The binder covered a mostly helical surface of a putative transcriptional regulator from Mycolicibacterium brisbanense, where aromatic and aliphatic side chains lay alongside several arginines. The target sequence used here may represent a single domain of the protein.

Target sequence: MSAYPGIVRAPIPDAGATLAAAMLPRVDELAQVLVDRIRDNIEVYRSDDVVPPDDLYTSCRTNLEFMIRHVAHEPWLDLDAPRQTGRRRAEQGVPLAMVQTAFRHSFACMWEMIVTEAARTDTGHRR

Starting binder, a 64-residue minibinder: MKIYEDEEEVYEDLKEWLAEKKKKYRKKYGDDFTDAILDAMDFVMSDSLKYYFKEEKEILKKEK

Predicted starting complex, target first:
């Protein structure tokens, strides 16, 4: 009988739109959680001289918003944002291994946020 | 600084990591939900890495 948490009865577009409606108003807050997760786990990101906090925040917020809107089938693609993140990390001298690690931590954190919101908002409603 | 010999190796590593996550999460959350999220993440990570490599090459050219 474990059928109902974050259920997903509905891996369907409606569930994504409901999820986006819950998460987008909080995107600034959630982006800061991503920033904190990255800085907590990766030493080079704790150095404000290498990656300024506003730079990291902008990357996290933009990527999070893109993911949320994509899941909701709201194709607002700012293709320039991921490109600028990659370019800036190279300019700032962040080692590639650390950039990859930051993305993997960010993904894990975003995943946790999404499934938590799905469980909270009961996105399992069918049309 | 350690630089991958082949950019394709980096992308293959990313794709393998994403494939592992798809396999794990599909069983728990369903295919459609999992795939939508991981496809978006694949795009963001792959495109960011692409431009990391472009900029890194430009930096190395300037330090000749």

The binder's second helix ran from target Trp111 and Ile114, past Phe66 and Phe103, to Arg87 and Glu91. Its first helix met target Leu96, Arg104, Phe107 and Trp111. All structures and effects on binding were computed, and none was tested experimentally. Each step introduced mutations into the template, the best binder up to that point.

## Step 1: positions 48 and 53

Serine 48 was mutated to isoleucine and phenylalanine 53 to isoleucine. The serine had hydrogen-bonded to the backbone of target Pro82 and contacted Phe103, while the phenylalanine had rested on target Leu96. Upon these mutations, the complex was predicted to form more readily, and the variant became the template.

Binder Ile48 lay against target Pro82 and Thr85, Ile53 kept the Leu96 contact, and neighbouring Leu49 reached target Gln100. Added nonpolar packing may have outweighed the lost hydrogen bond, although neither mutation was tested alone.

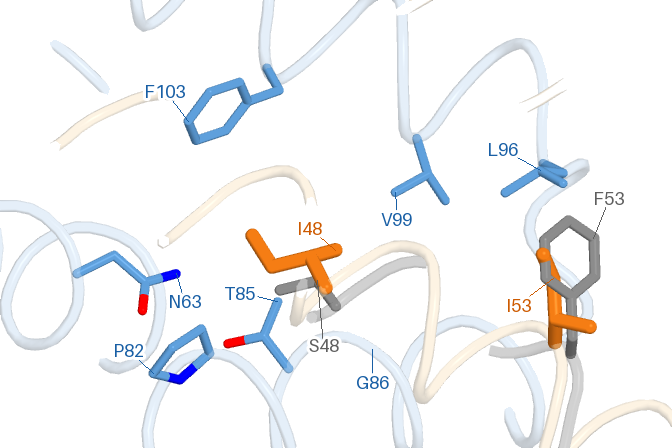
Serine 48 to isoleucine and phenylalanine 53 to isoleucine, with old side chains in gray, new ones in orange and target residues, including Pro82, Thr85 and Leu96, in blue. The close-ups each come from a single predicted structure, whose polar contacts are dashed; the description keeps to bonds found in a majority of the models.

## Step 2: positions 45, 51 and 52

Methionine 45 was changed to glutamate, tyrosine 51 to glutamate and tyrosine 52 to asparagine. The methionine had contacted target Phe103, and Tyr51 had lain on target Arg83 and Arg87. Binder Tyr52 had packed against target Gly86, Arg89, Ala90, Leu96 and Val99, with hydrogen bonds to the backbone of Val94 and Leu96. Relative to the template, predicted binding was far weaker, and the variant was discarded.

No reliable binding arrangement emerged. Replacing large packing side chains with polar ones probably removed too much buried surface.

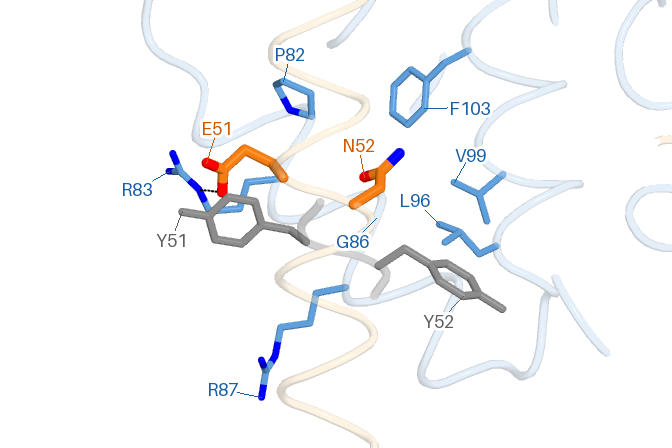
Tyrosine 52 to asparagine and tyrosine 51 to glutamate, near target Arg83, Gly86, Arg87 and Leu96.

## Step 3: positions 43, 51 and 55

This step combined phenylalanine 43 to leucine, tyrosine 51 to tryptophan and glutamate 55 to lysine. The phenylalanine had touched target Phe66, the tyrosine Arg83 and Arg87, and the glutamate Arg87, Ala90 and the like-charged Glu91. For predicted binding, the combination was essentially inconsequential, and the template was retained.

Binder Leu43 only grazed target His70, while Trp51 covered both arginines. Binder Lys55 formed a salt bridge with target Glu91 but sat near Arg87, so the charge reversal may have traded one repulsion for another.

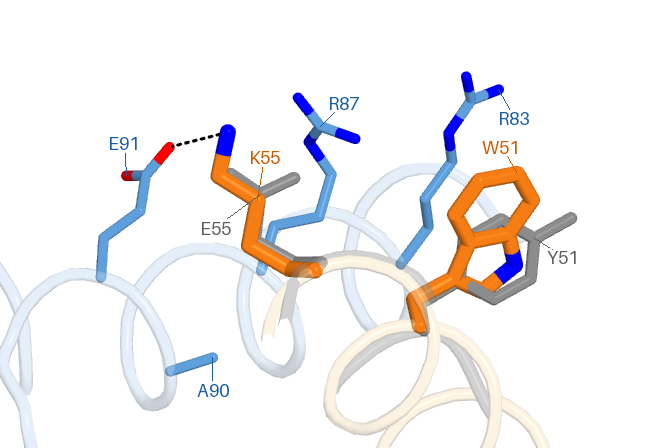
Glutamate 55 to lysine and tyrosine 51 to tryptophan, with target Arg83, Arg87, Ala90 and Glu91.

## Step 4: positions 29 and 47

Tyrosine 29, which lay on target Trp111 and Val115, was mutated to phenylalanine. Aspartate 47, which contacted target Pro82 and formed a salt bridge with Arg83, was mutated to glutamate. Following these mutations, modelled binding was about the same, and the template stood.

The ring contacts and the salt bridge both persisted, as might be expected of conservative replacements.

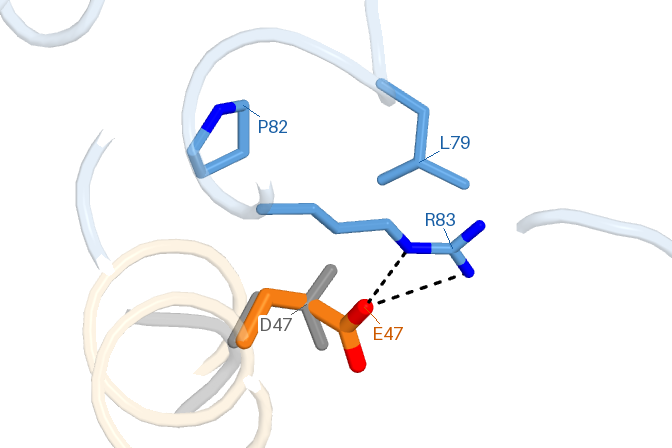
Aspartate 47 to glutamate, with target Leu79, Pro82 and Arg83.

## Step 5: positions 37, 43 and 52

The mutations were isoleucine 37 to glutamine, phenylalanine 43 to leucine and tyrosine 52 to phenylalanine. The isoleucine had packed against target Trp111 and Ile114, the phenylalanine against Phe66, and the tyrosine into the site around Gly86 and Leu96. With all three introduced, the computed verdict was severe impairment, and none was adopted.

The binder could not be placed with confidence. Because Leu43 had been tolerated in step 3, likelier causes were the polar amide in a hydrophobic patch and the loss of the tyrosine's hydrogen-bonding hydroxyl.

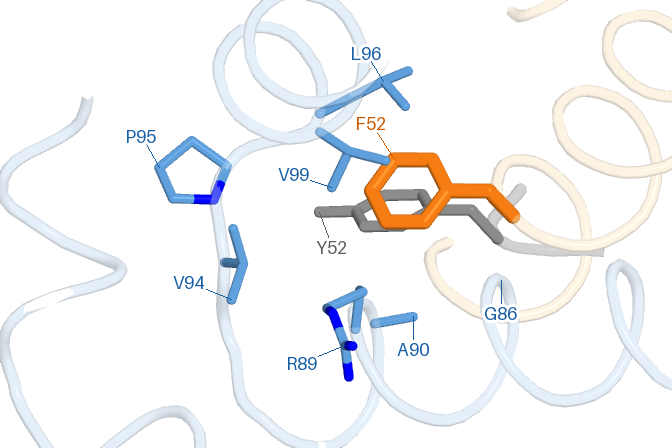
Tyrosine 52 to phenylalanine, laid onto the template's pose, with target Gly86, Val94, Leu96 and Val99.

## Step 6: positions 49 and 53

Leucine 49 was changed to glutamate and isoleucine 53 to alanine. Both had contacted target Leu96, and the leucine had also touched Gln100. Binding was modelled for the pair, which hurt it greatly and was rejected.

The complex had no dependable geometry. A charge and a shortened side chain together probably stripped target Leu96 of nonpolar cover.

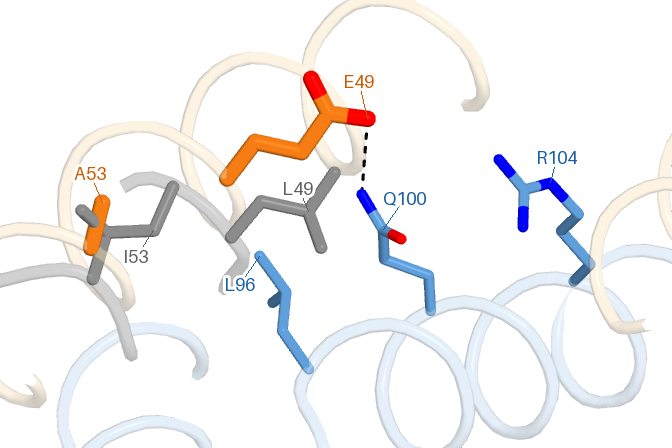
Leucine 49 to glutamate and isoleucine 53 to alanine, with target Leu96, Gln100 and Arg104.

## Step 7: positions 33, 37 and 47

Phenylalanine 33 was mutated to leucine, isoleucine 37 to valine and aspartate 47 to glutamate. The phenylalanine had contacted target Leu19 and Ile114, the isoleucine Trp111 and Ile114, and the aspartate Pro82 and Arg83. With these mutations, the complex was expected to form more readily, and all three entered the template.

Binder Leu33 lightly brushed target Gly16, Trp111 and Ile114, Val37 stayed on Trp111, and Glu47 kept the Arg83 salt bridge. Binder Ala36 gained a contact with target Val71. Smaller hydrophobic residues may have let the helix seat better, particularly as Glu47 had brought no evident gain in step 4, but their effects were not separated.

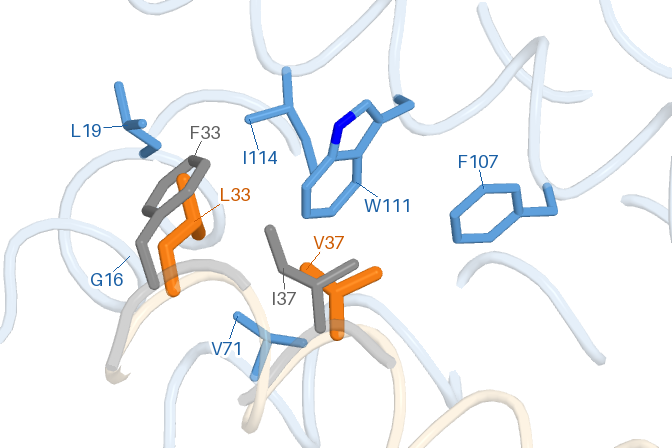
Isoleucine 37 to valine and phenylalanine 33 to leucine, with target Gly16, Leu19, Trp111 and Ile114.

## Step 8: position 29

Tyrosine 29, resting on target Trp111 and Val115, was mutated to phenylalanine alone. Compared with the template, predicted binding was roughly equivalent, so the tyrosine was kept.

The phenylalanine made the same contacts, suggesting that the hydroxyl contributed little here.

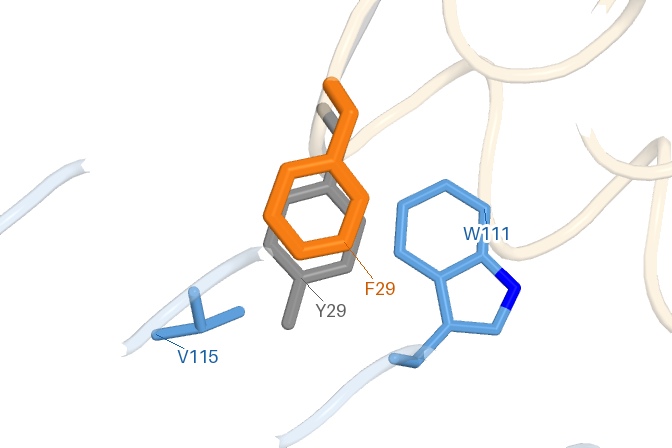
Tyrosine 29 to phenylalanine, with target Trp111 and Val115.

## Step 9: position 40

Alanine 40, which faced target Met67 and His70, was changed to glutamate. For predicted binding, the mutation was harmful, and it was dropped.

The glutamate kept those contacts and extended to target Val71, which binder Ala36 no longer touched. New contacts joined binder Asp32 to target Pro13 and binder Val37 to target Ile114. A larger, charged side chain probably fitted poorly in this close, largely nonpolar site.

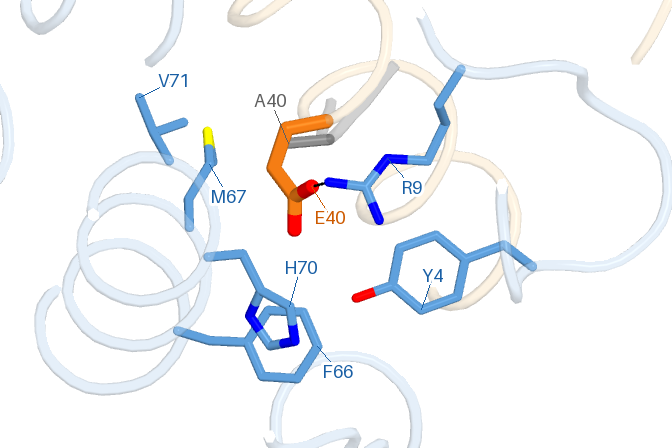
Alanine 40 to glutamate, with target Phe66, Met67, His70 and Val71.

## Step 10: positions 10 and 34

Valine 10 was mutated to threonine and threonine 34 to aspartate. The valine had packed against target Leu96, whereas the threonine had only skimmed Trp111. Following these mutations, computed binding was sharply reduced, and the template was unchanged.

Binder Thr10 contacted target Gln100 instead of Leu96, Asp34 lay against target Trp111, and binder Met45 lost target Val99. Burying a carboxylate against the indole ring and uncovering the leucine could each have been costly.

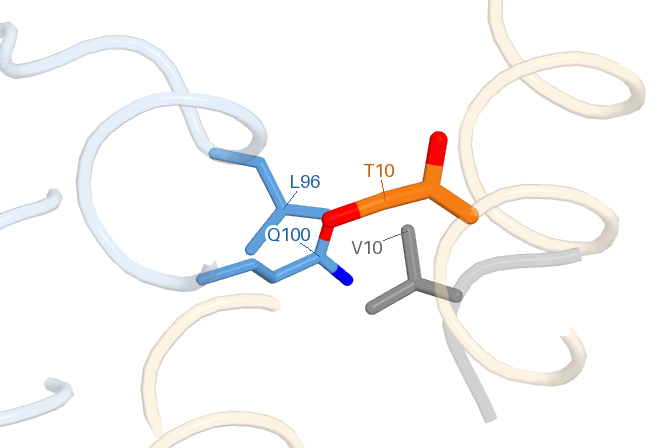
Valine 10 to threonine, with target Leu96 and Gln100.

## Step 11: position 13

Aspartate 13, in marginal contact with target Arg104, was changed to glutamate. With this mutation introduced, the predicted verdict was no appreciable change, and the aspartate remained.

The longer side chain only grazed target Gln100 and Arg104. Either acid appeared adequate at this peripheral position.

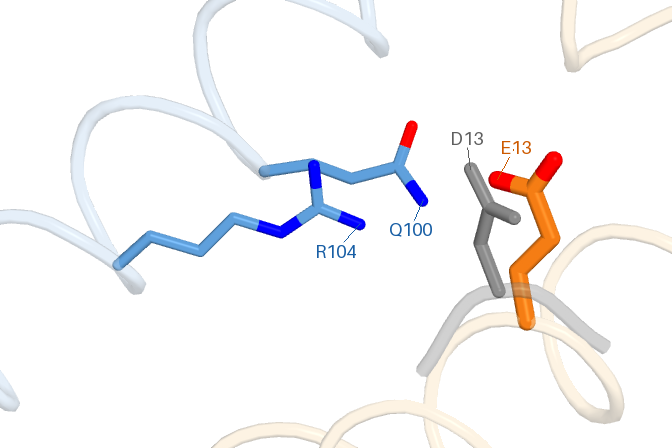
Aspartate 13 to glutamate, with target Gln100 and Arg104.

## Step 12: positions 17 and 52

Tryptophan 17 was mutated to leucine and tyrosine 52 to tryptophan. The tryptophan had covered target Phe103, Arg104 and Phe107, and the tyrosine had occupied its site between Gly86 and Val99. Binding was computed for this pair, which hurt it severely and was set aside.

Binder Leu17 made no lasting contact with the target. Binder Trp52 reached target Pro95 and kept the hydrogen bond to the Val94 backbone, but lost the one to Leu96 and the packing on Val99. Either change could have accounted for the decline.

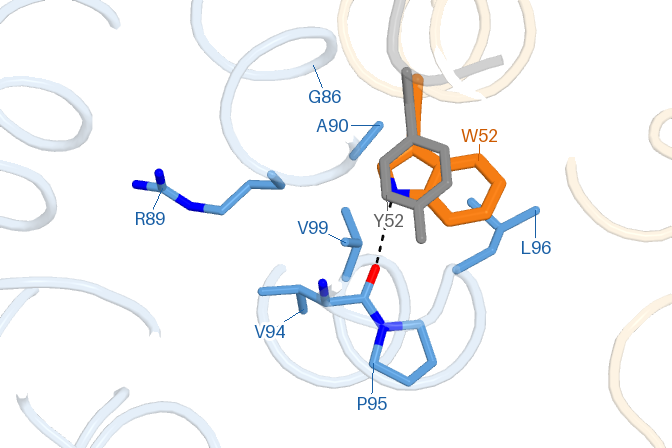
Tyrosine 52 to tryptophan, with target Gly86, Val94, Pro95, Leu96 and Val99.

## Step 13: positions 36 and 51

Alanine 36, next to target Val71, was changed to methionine, and tyrosine 51, lying on target Arg83 and Arg87, to aspartate. Upon these mutations, the complex was predicted to form less readily, and the template was retained.

Binder Met36 still touched target Val71, and Asp51 added a salt bridge to target Arg87, while binder Ile59 lost target Glu91. An exposed ion pair may have been worth less than an aromatic ring against the arginines, although the bulkier methionine could also have contributed.

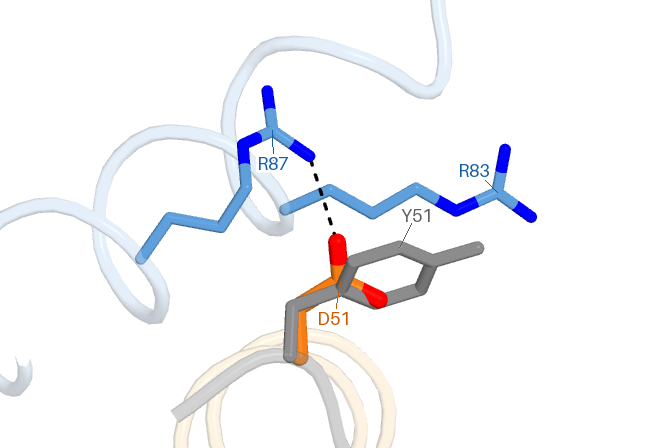
Tyrosine 51 to aspartate, with target Arg83 and Arg87.

## Step 14: positions 41, 51 and 55

This step combined methionine 41 to serine, tyrosine 51 to aspartate and glutamate 55 to lysine. The methionine had contacted target Phe103 and Phe107, the tyrosine Arg83 and Arg87, and the glutamate Arg87, Ala90 and Glu91. Against the template, modelled binding was weaker, and the variant was not pursued.

Binder Asp51 and Lys55 formed salt bridges with target Arg87 and Glu91, respectively, but Ser41 no longer reached target Phe107. The paired charges apparently failed to compensate for the smaller side chains at positions 41 and 51.

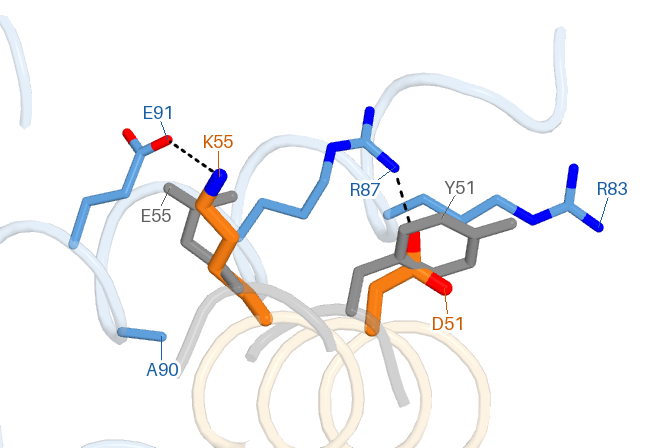
Glutamate 55 to lysine and tyrosine 51 to aspartate, with target Arg83, Arg87, Ala90 and Glu91.

## Step 15: position 45

Methionine 45, packed against target Val99, Gln100 and Phe103, was mutated to glutamine. For predicted binding, the mutation was beneficial, and it was incorporated into the template.

The glutamine hydrogen-bonded to target Gln100 while still lying on Phe103. Binder Met1, Leu18 and Val37 also gained contacts with target Pro95, Phe103 and Ile114, respectively. A neutral amide of similar length probably suited a site offering both a ring and a polar partner.

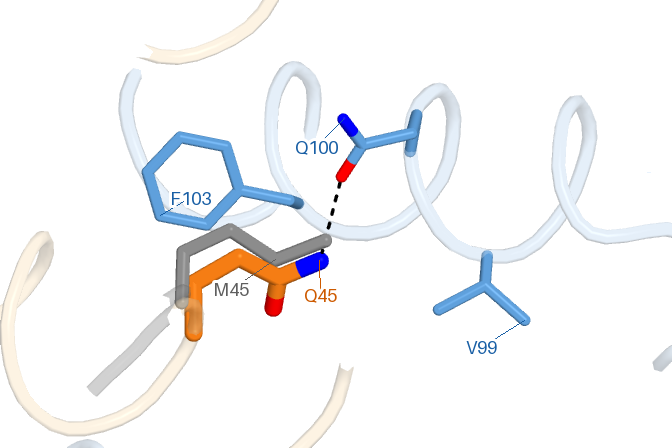
Methionine 45 to glutamine, with target Val99, Gln100 and Phe103.

## Step 16: positions 1, 10 and 13

Methionine 1 was changed to lysine, valine 10 to threonine and aspartate 13 to glutamine. The methionine had rested on target Pro95, Ala97 and Met98, the valine had touched Leu96, and the aspartate had by now formed a salt bridge with Arg104. Following these mutations, predicted binding was reduced, and none was carried forward.

Binder Thr10 contacted target Leu96 and Gln100, but Lys1 and Gln13 had no stable partners. Binder Tyr4 also lost target Leu96, Ala97 and Gln100, suggesting that the N-terminal segment had loosened.

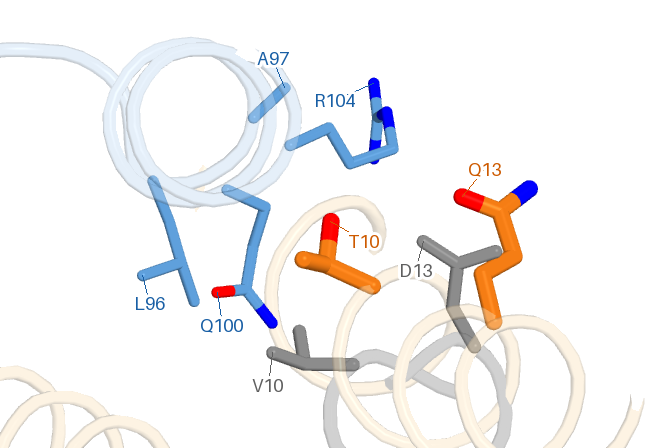
Valine 10 to threonine and aspartate 13 to glutamine, with target Leu96, Ala97, Gln100 and Arg104.

## Step 17: positions 48 and 51

Isoleucine 48, against target Pro82 and Thr85, was mutated to methionine, and tyrosine 51, against target Arg83 and Arg87, to proline. With both introduced, the computed verdict was impairment, and the template stood.

Binder Met48 exchanged target Pro82 for Gly86 and Val99, and Pro51 touched only target Arg83. Proline lacks a backbone NH and may have distorted the helix as well as removing the aromatic ring, but its effect was not isolated.

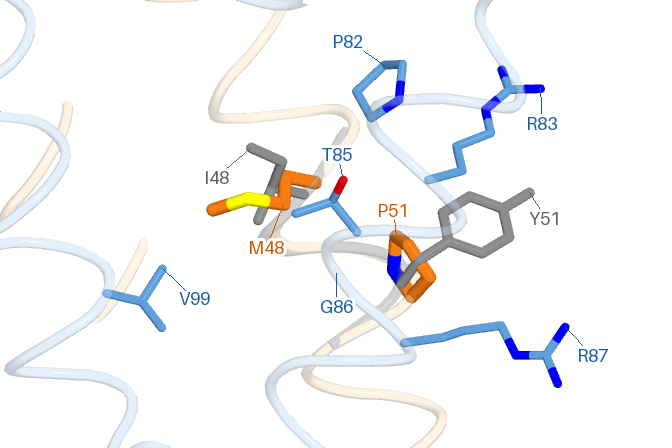
Isoleucine 48 to methionine and tyrosine 51 to proline, with target Pro82, Arg83, Thr85, Arg87 and Val99.

## Step 18: position 45

Glutamine 45, which hydrogen-bonded to target Gln100 and contacted Phe103, was changed to leucine. Binding was modelled for this mutation, which hurt it markedly, so the glutamine was kept.

The leucine retained target Phe103 but could not form the hydrogen bond, and binder Met1 lost target Pro95, Ala97 and Met98. Together with step 15, this suggested that a neutral polar group served this position better than hydrophobicity alone.

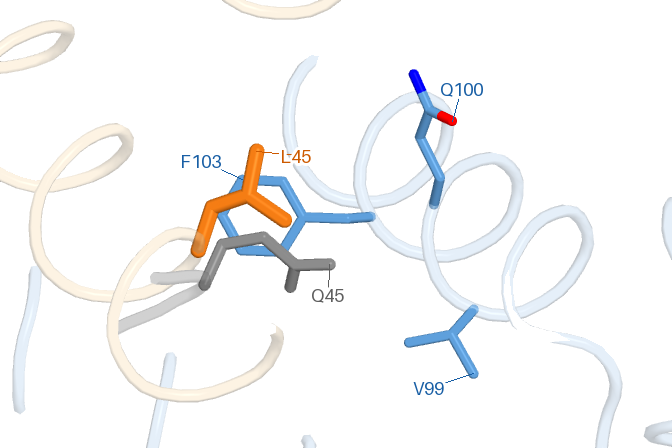
Glutamine 45 to leucine, with target Val99, Gln100 and Phe103.

## Step 19: position 33

Leucine 33, in light contact with target Gly16, Val71, Trp111 and Ile114, was mutated to tyrosine. Upon this mutation, the complex was expected to form less readily, and the leucine remained.

The tyrosine instead packed against target Ala15 and Leu19, and binder Phe43 lost target Leu77. A bulky ring may have shifted the helix, consistent with the predicted gain that accompanied removal of phenylalanine here in step 7.

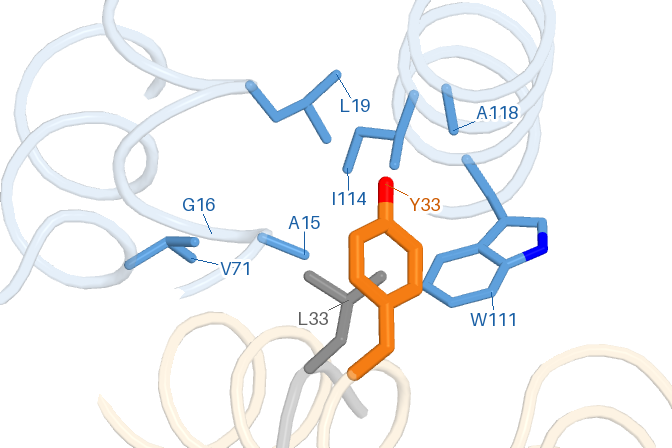
Leucine 33 to tyrosine, with target Ala15, Gly16, Leu19, Trp111 and Ile114.

## Final design and target preferences

The best design overall came from step 15 and carried Leu33, Val37, Gln45, Glu47, Ile48 and Ile53 as its new residues. Its interface was modelled with confidence, and its predicted binding far exceeded that of the starting binder.

Final sequence: MKIYEDEEEVYEDLKEWLAEKKKKYRKKYGDDLTDAVLDAMDFVQSEILKYYIKEEKEILKKEK

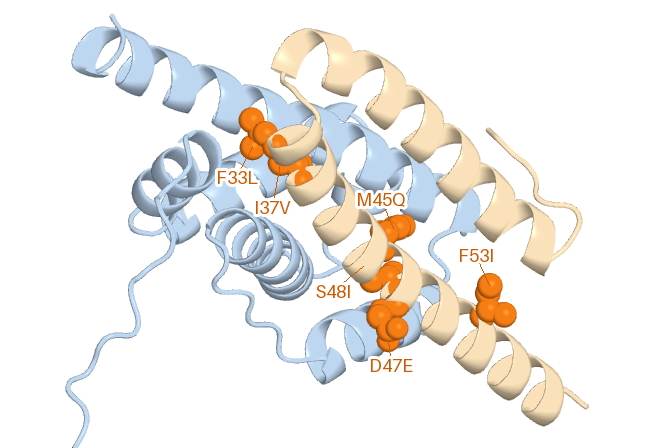
The final complex, with the target in pale blue, the binder in pale orange and side chains that differ from the start as orange spheres.

The predictions favored extensive nonpolar packing, although many preferences were inferred from combined mutations. Binder Trp17 and Met41 covered target Phe103 and Phe107, Val10 and Leu49 covered target Leu96, and Ile48 fitted against target Pro82 and Thr85. Near target Trp111, the predictions favored modest aliphatic residues at binder positions 33 and 37, and accepted either tyrosine or phenylalanine at 29. Position 40 preferred alanine to glutamate, and position 51 appeared to need an aromatic ring against target Arg83 and Arg87.

The favored polar groups had specific partners: binder Gln45 with target Gln100, binder Tyr52 with the backbone of target Val94 and Leu96, and an acid at binder position 47 with target Arg83. The predictions argued against replacing Tyr52, placing leucine at 45 or tyrosine at 33, introducing charges at packed positions such as 34, 40 and 49, and giving up packing to gain exposed salt bridges.